# Supplementary Note: Single-Residue Changes in a Minibinder to a KOW Domain-Containing Protein

## The target and the starting design

The target is a KOW domain-containing protein from Odoribacteraceae; the sequence used may be one domain of it.

Target sequence: MSEGTRKMHWYAAYTKINQELTIKKRLDHLEIENYLPMRDEVRETSSGRKNVRVILIPHLIFIRTDQTTAFSLLNEHGLNVVYLKDLETRHLLIVPDKQMRDFMFLLDFSDSTVEVINEELKRGDRVRVIKGPLIGLEGELLRIKGHKRVIVRLEGVVSVATSYIPGSFLEKIK

The binder is a 66-residue minibinder.

Starting design: SKIERIQELLKELAEVADKGPAYKDEVNRISNQVLELIADLGGPEGYILRMKARARVNELLDKVHN

Modelled complex:
């Protein structure tokens, strides 16, 4: 490892039950970049409109830091998470930057149309969205529940799918 | 093995969740044990079990946290 250079990675971690926002707040306070899949919703209540945070993928948070800091968050700061291990290397699982960018783009842009896939998926053709509100998204084209969808696959972590996308909105890539 | 332990915990979790919301603290405790173990899985079967176990945990949590 080069002296004076730290590699920053996206790590995936599980939180304890119902602790996603607590962990995010602690990371924000420590000024550690993180991504919690969530959506703000406006709900009508008896006292007016209320903003509610909805967790999109329970127990899962992503942390961008270097490996030394990732361990110190547990050992020195007592952050109550468990990092996912890479299935082959047994080191901490690292989410490649491109996968993470496509994932955040889809989740941040999409409203209620994104589906989390909790089952094994085949590999699909690589595609890029060239028309519509998701222009630029890259992923795998698969048919799910009878409809073509673009899948963003975070290897070893989670997959998410768009709603139906017309084939004319897609171009095949390598 | 770790996989056998996870399967045993999921069976216990289902049995405790069937007892109803009065057991939600025990359900939470077992669920956290499962999440910790599946985060550390290795090998080809590990990815599939990680995803399926997390989904099962969420299903059982919904039973007691209505």
């Amino acid at each position: 490892m080069s002296e004076g250079t730290r590699k920053m990675h996206w790590y995936a971690a599980y939180t304890k039950i119902n602790q996603e926002l607590t962990i995010k707040k602690r990371l924000d306070h420590l000024e550690i970049e993180n991504y919690l899949p969530m959506r703000d919703e406006v709900r009508e209540t008896s006292s007016g409109r209320k903003n509610v945070r909805v967790i999109l993928i329970p127990h899962l948070i992503f942390i961008r830091t270097d490996q030394t800091t990732a361990f110190s968050l547990l050992n020195e700061h007592g952050l109550n998470v468990v990092y996912l291990k890479d299935l082959e290397t047994r080191h901490l699982l690292i989410v490649p930057d491109k996968q993470m960018r496509d994932f955040m783009f889809l989740l941040d842009f999409s409203d209620s149309t994104v589906e989390v896939i909790n089952e094994e998926l085949k590999r699909g053709d690589r595609v890029r969205v060239i028309k519509g509100p998701l222009i630029g998204l890259e992923g795998e084209l698969l048919r799910i529940k009878g409809h073509k969808r673009v899948i963003v696959r975070l290897e070893g972590v989670v997959s998410v799918a768009t709603s139906y996308i017309p084939g004319s909105f897609l171009e095949k890539i390598k | 093995s770790k996989i056998e332990r996870i399967q045993e915990l999921l069976k216990e979790l289902a049995e405790v969740a069937d007892k109803g919301p009065a057991y939600k603290d025990e359900v939470n405790r077992i669920s956290n044990q499962v999440l910790e173990l599946i985060a550390d899985l290795g090998g080809p079967e590990g990815y599939i079990l990680r995803m399926k176990a997390r989904a099962r945990v969420n299903e059982l949590l919904d039973k007691v946290h209505n």

Every structure and every outcome below is a structure prediction model's opinion of the interface, computed and never measured at the bench. Whether any of these designs binds in reality is unknown.

The starting design meets the target mainly through helices 2 and 3 and the loop between them. From helix 2, binder residues L35, I38 and A39 rest against the target's Y14, with A39 also reaching V82 and L84. N32 lies against K16, and D40 forms salt bridges with K85 and R90. From helix 3, Y47 covers L87 and G156, R50 lies on L84 and hydrogen-bonds to the backbone of K85 and G156, and R54 touches Y14 while bonding to the backbone of P58. Near the end of that helix, N58 and L61 face P58, H59 and I17. The target surface is therefore mixed: greasy patches, exposed backbone, and charged residues of both signs.

Each design below changes one binder residue in the working design, which is the best one so far.

## Y47L

The first swap is Y to L at position 47, at the start of helix 3, where the tyrosine lies against the target's L87 and G156. Predicted binding is unchanged, and the working design keeps Y47. The leucine touches the same two residues, probably because either side chain offers enough greasy surface to cover them.

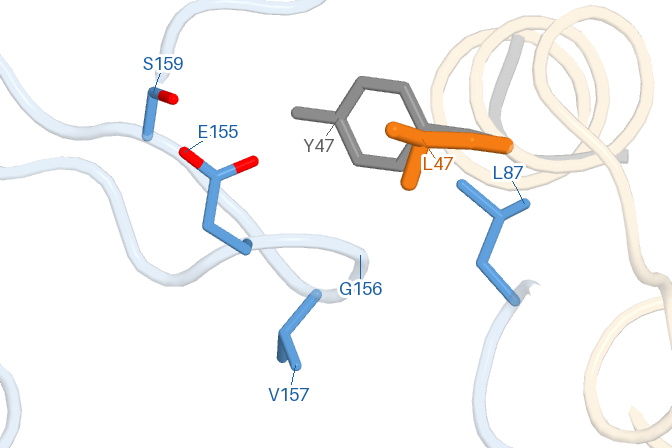
Close-up of Y47L, with the old side chain in gray, the new one in orange and target residues L87, E155, G156, V157 and S159 in blue. In every panel, a dashed line is a polar contact in that particular model; the text counts only contacts that most of the models share.

## L41I

Position 41 is in the loop after helix 2, and the swap is L to I. The leucine's listed contact is a hydrogen bond from its own backbone to the target's R90. The design is expected to bind about as well as before, so L41 stays. The isoleucine has no lasting contact with the target, and nearby L35 loses Y14 while R50 loses its bond to the backbone of K85. These losses would suggest a penalty, so the contacts don't explain the level result.

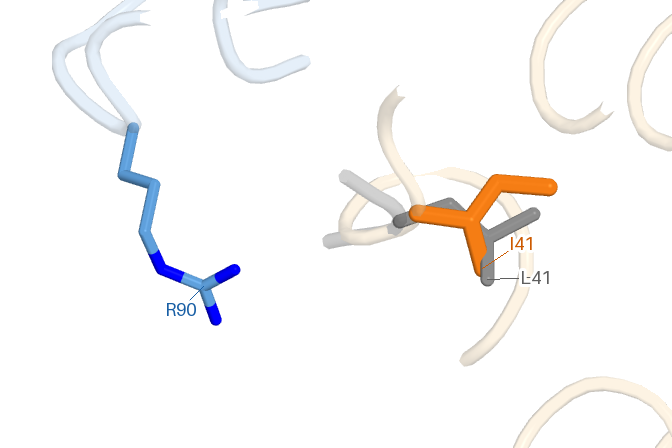
Close-up of L41I, with target residue R90.

## R50K

This swap is R to K at position 50 in helix 3. The arginine lies on L84 and hydrogen-bonds to the target backbone at K85 and G156. The design is predicted to bind worse, and R50 is retained. The model gives no reliable placement for the lysine version, so its contacts can't be read. Lysine keeps the positive charge but has fewer groups for hydrogen bonding, which may make it a poor stand-in.

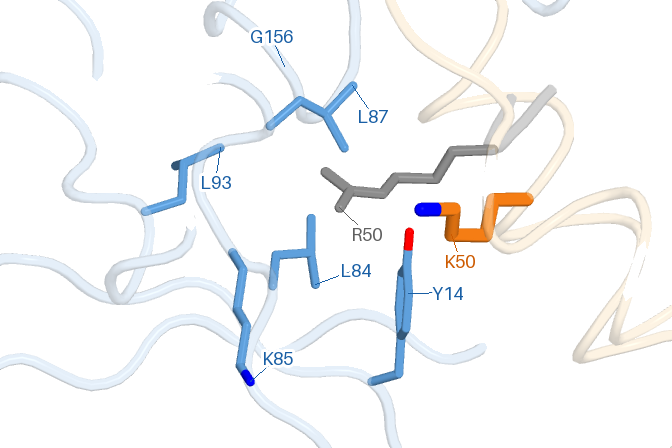
Close-up of R50K, with target residues Y14, L84, K85, L87, L93 and G156.

## N32D

On helix 2, N becomes D at position 32. The asparagine sits against the target's K16, and its side chain hydrogen-bonds to the backbone of I17. The design is expected to be a weaker binder, and N32 remains. An acid near K16 looks attractive on charge alone, yet the model can't place this version with confidence. The neutral amide may simply suit the backbone at I17 better than a charged group does.

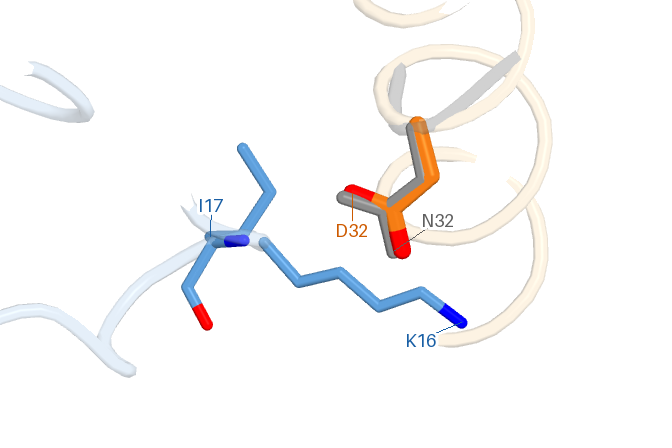
Close-up of N32D, laid onto the earlier design's pose, with target residues K16 and I17.

## I38W

Also on helix 2, the swap is I to W at position 38, where the isoleucine rests against the target's Y14. Predicted binding is reduced, and I38 is kept. No trustworthy pose emerges for the tryptophan. A likely reason is size: the new side chain is much bulkier than the one it replaces.

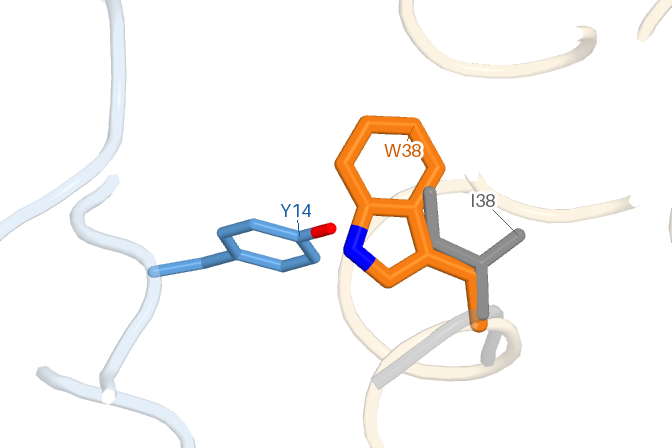
Close-up of I38W, laid onto the earlier design's pose, with target residue Y14.

## I38R

The same isoleucine, still in contact with Y14, is now replaced by R at position 38. This design too is predicted to bind worse, and the working design doesn't change. Again the model settles on no dependable pose. Arginine is both longer than isoleucine and charged, and either property could be unwelcome here.

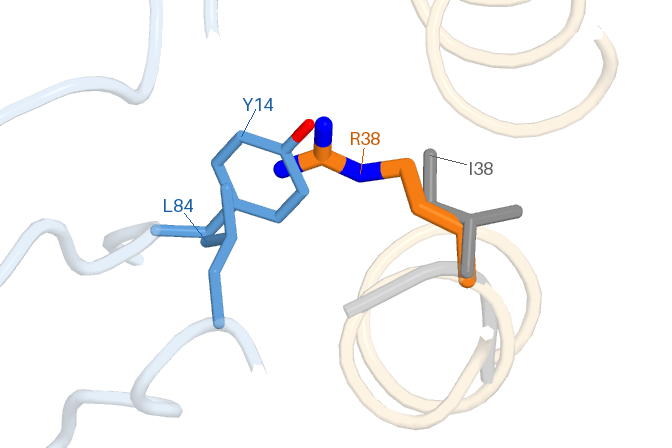
Close-up of I38R, laid onto the earlier design's pose, with target residues Y14 and L84.

## D40E

Near the end of helix 2, the swap is D to E at position 40. The aspartate forms salt bridges with the target's K85 and R90, and its backbone also hydrogen-bonds to R90. The design is expected to be a weaker binder, so D40 stays. The charge is the same, but the pose is no longer confident. The longer glutamate side chain may not fit where the shorter acid does.

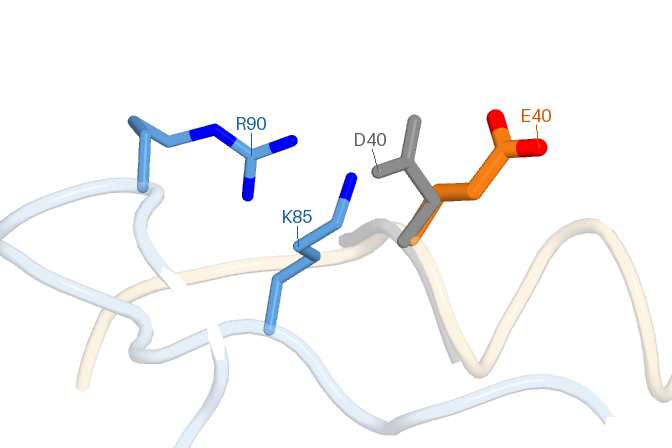
Close-up of D40E, laid onto the earlier design's pose, with target residues K85 and R90.

## L41E

Back in the loop, L becomes E at position 41, beside the target's R90, which the leucine's backbone contacts. Predicted binding is reduced, and L41 remains. An acid close to an arginine might be expected to help, but the model finds no reliable pose, and the available contacts don't show why.

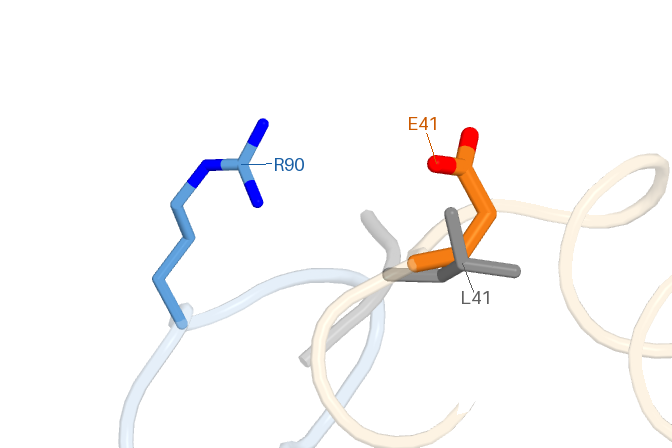
Close-up of L41E, with target residue R90.

## S31H

At position 31 on helix 2, the swap is S to H. The serine is a small residue lying against the target's I17. The design is predicted to bind worse, and S31 is kept. The histidine version has no confident placement. The larger ring may be harder to fit at a spot that a small side chain fills.

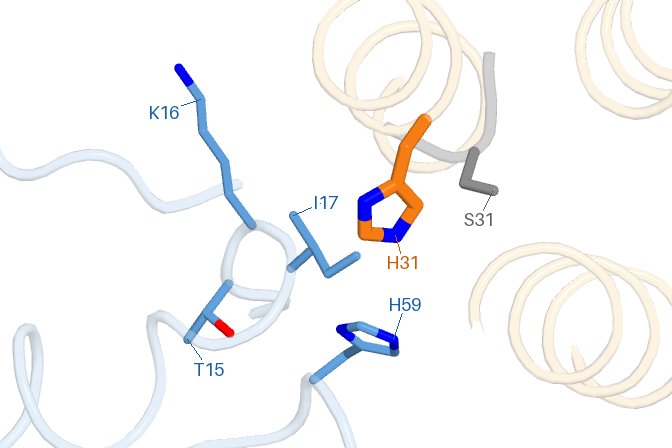
Close-up of S31H, with target residues T15, K16, I17 and H59.

## I38F

Position 38 is changed once more, from I to F, with the target's Y14 as the neighbor. The design is expected to be a weaker binder, and I38 holds its place. The pose is again unreliable. Tryptophan, arginine and phenylalanine are all larger than isoleucine, so limited room is an inference that fits all three results.

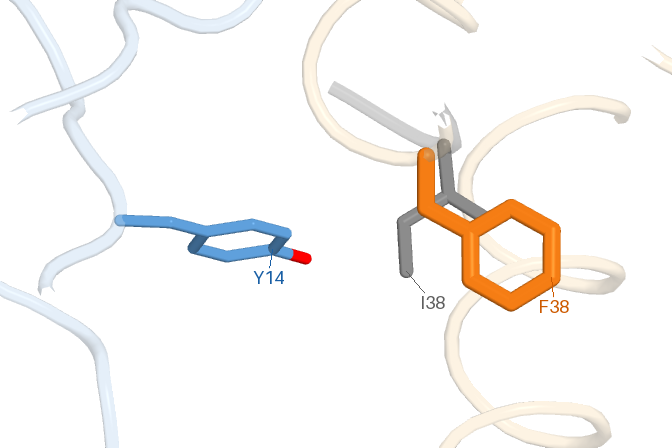
Close-up of I38F, with target residue Y14.

## N58D

Toward the end of helix 3, the swap is N to D at position 58. The asparagine rests against the target's P58 and hydrogen-bonds to H59. The design is predicted to bind better, and D58 is carried forward into the working design. The aspartate still touches P58 but no longer shows the bond to H59, so the listed contacts don't account for the gain.

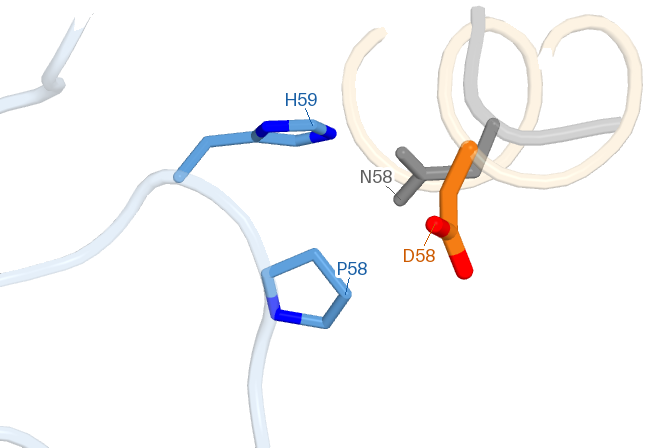
Close-up of N58D, with target residues P58 and H59.

## L61D

One turn further along helix 3, L becomes D at position 61, where the leucine lies against the target's I17. Predicted binding is greatly improved, and D61 joins D58 in the working design. The aspartate keeps its contact with I17 and adds a hydrogen bond to H59, a polar partner that leucine could not use; this plausibly contributes to the gain. Around it, the binder's H65 now reaches I17, while S31 and N32 lose their contacts with I17 and E36 loses V82.

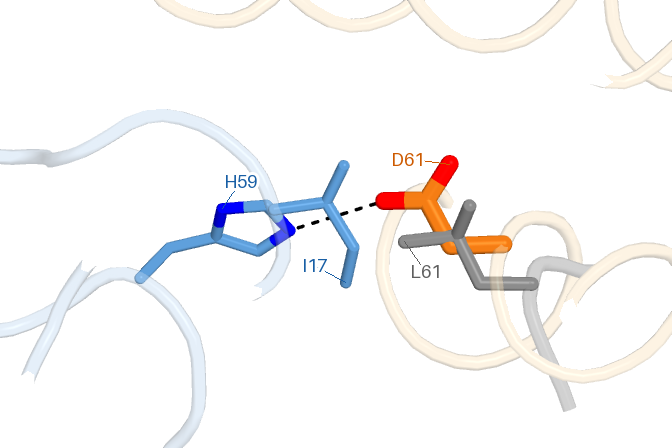
Close-up of L61D, with target residues I17 and H59.

## A39S

In the middle of the helix 2 contact, the swap is A to S at position 39. The alanine touches the target's Y14, V82 and L84, and its backbone pairs with that of K85. The design is expected to be a much weaker binder, and A39 stays. The serine keeps Y14, L84 and the backbone pairing but loses V82, and the backbone bonds from D40 and L41 to R90 disappear. A polar hydroxyl is probably a poor match for this greasy patch, though that alone may not explain so large a drop.

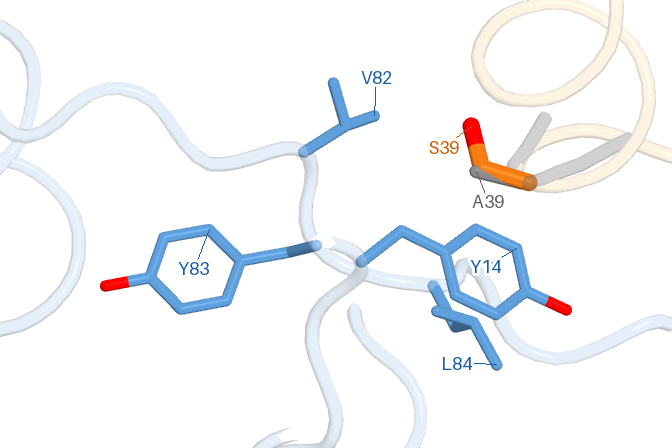
Close-up of A39S, with target residues Y14, V82, Y83 and L84.

## I48S

On helix 3, I becomes S at position 48, where the isoleucine sits against the target's E120. The design is predicted to bind better, and S48 is carried forward with D58 and D61. The serine makes only marginal contact with E120, while the binder's M51 now touches that residue. One plausible reason is that a greasy side chain gains little beside an acid, so a small polar one costs less there.

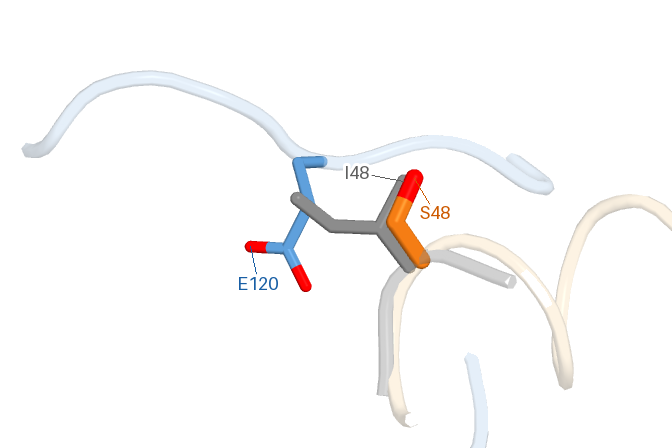
Close-up of I48S, with target residue E120.

## P44L

In the loop before helix 3, the swap is P to L at position 44. The proline has no lasting contact with the target. Predicted binding is reduced, and P44 is retained. The leucine does gain a contact, with the target's E88, but a greasy side chain against an acid is a weak match, which may be why the extra touch doesn't help.

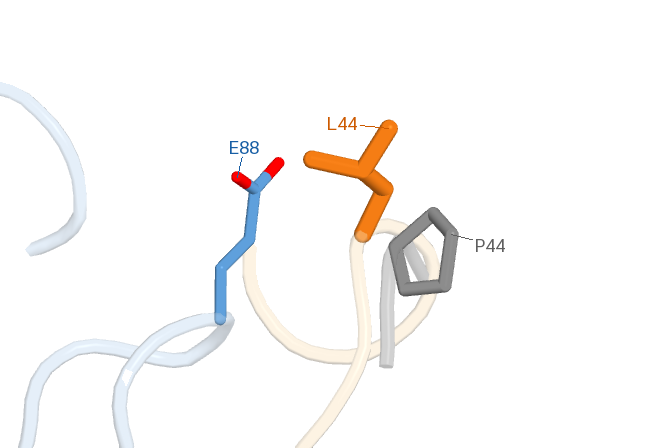
Close-up of P44L, with target residue E88.

## D61R

Position 61 is revisited with a swap from D to R. In the working design the aspartate touches the target's I17 and hydrogen-bonds to H59. The design is expected to be a weaker binder, and D61 stays. The arginine still touches I17 and bonds to N18 instead of H59. S31 and N32 recover their contacts with I17, but K52 loses its backbone pairing with N118. Losing the bond to H59 is a likely part of the cost.

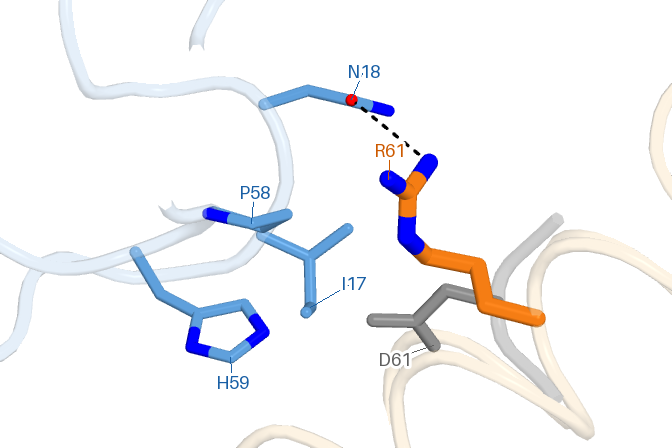
Close-up of D61R, with target residues I17, N18, P58 and H59.

## The final design

The best design overall carries three changes from the start: N58D, L61D and I48S. It is predicted to bind much better than the starting design, and the model is confident in its interface.

Final design: SKIERIQELLKELAEVADKGPAYKDEVNRISNQVLELIADLGGPEGYSLRMKARARVDELDDKVHN

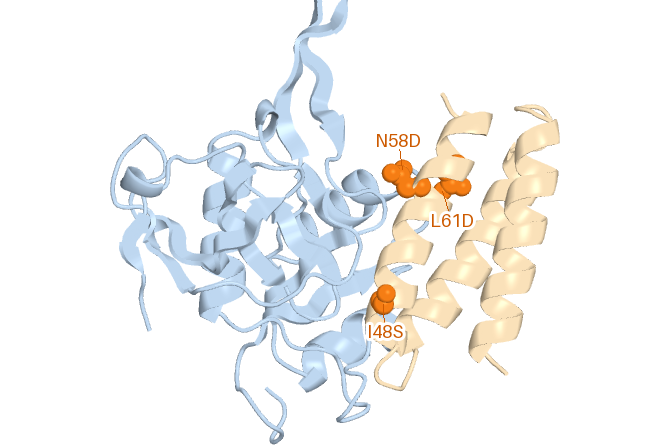
The whole final complex, with the target in pale blue, the binder in pale orange and the side chains that differ from the start as orange spheres.

## What this target wants from a binder

The predictions favor a compact, greasy helix 2 face against the target's Y14, V82 and L84. Alanine suits position 39, where even serine is costly, and isoleucine suits position 38, where three larger residues all fare worse. Position 31 likewise favors small serine over histidine.

Around that core, specific polar groups matter. The predictions favor aspartate over glutamate at position 40, facing K85 and R90; asparagine over aspartate at position 32, near K16 and I17; and arginine over lysine at position 50, where it reaches the backbone of K85 and G156.

At the end of helix 3, acids do well. Aspartate at position 61 is preferred to both leucine and arginine, and its bond to H59 offers a likely reason. Aspartate at position 58 also helps, though the contacts don't say why. Beside E120, serine at position 48 is favored over isoleucine.

Some positions are more forgiving: tyrosine and leucine are level at position 47, as are leucine and isoleucine at 41, although glutamate at 41 is not tolerated as well. The main things to avoid are bulk near Y14, polarity at position 39, and the assumption that any added contact or opposite charge will help: leucine at 44 gains a contact and glutamate at 41 sits near an arginine, yet both are predicted to weaken binding.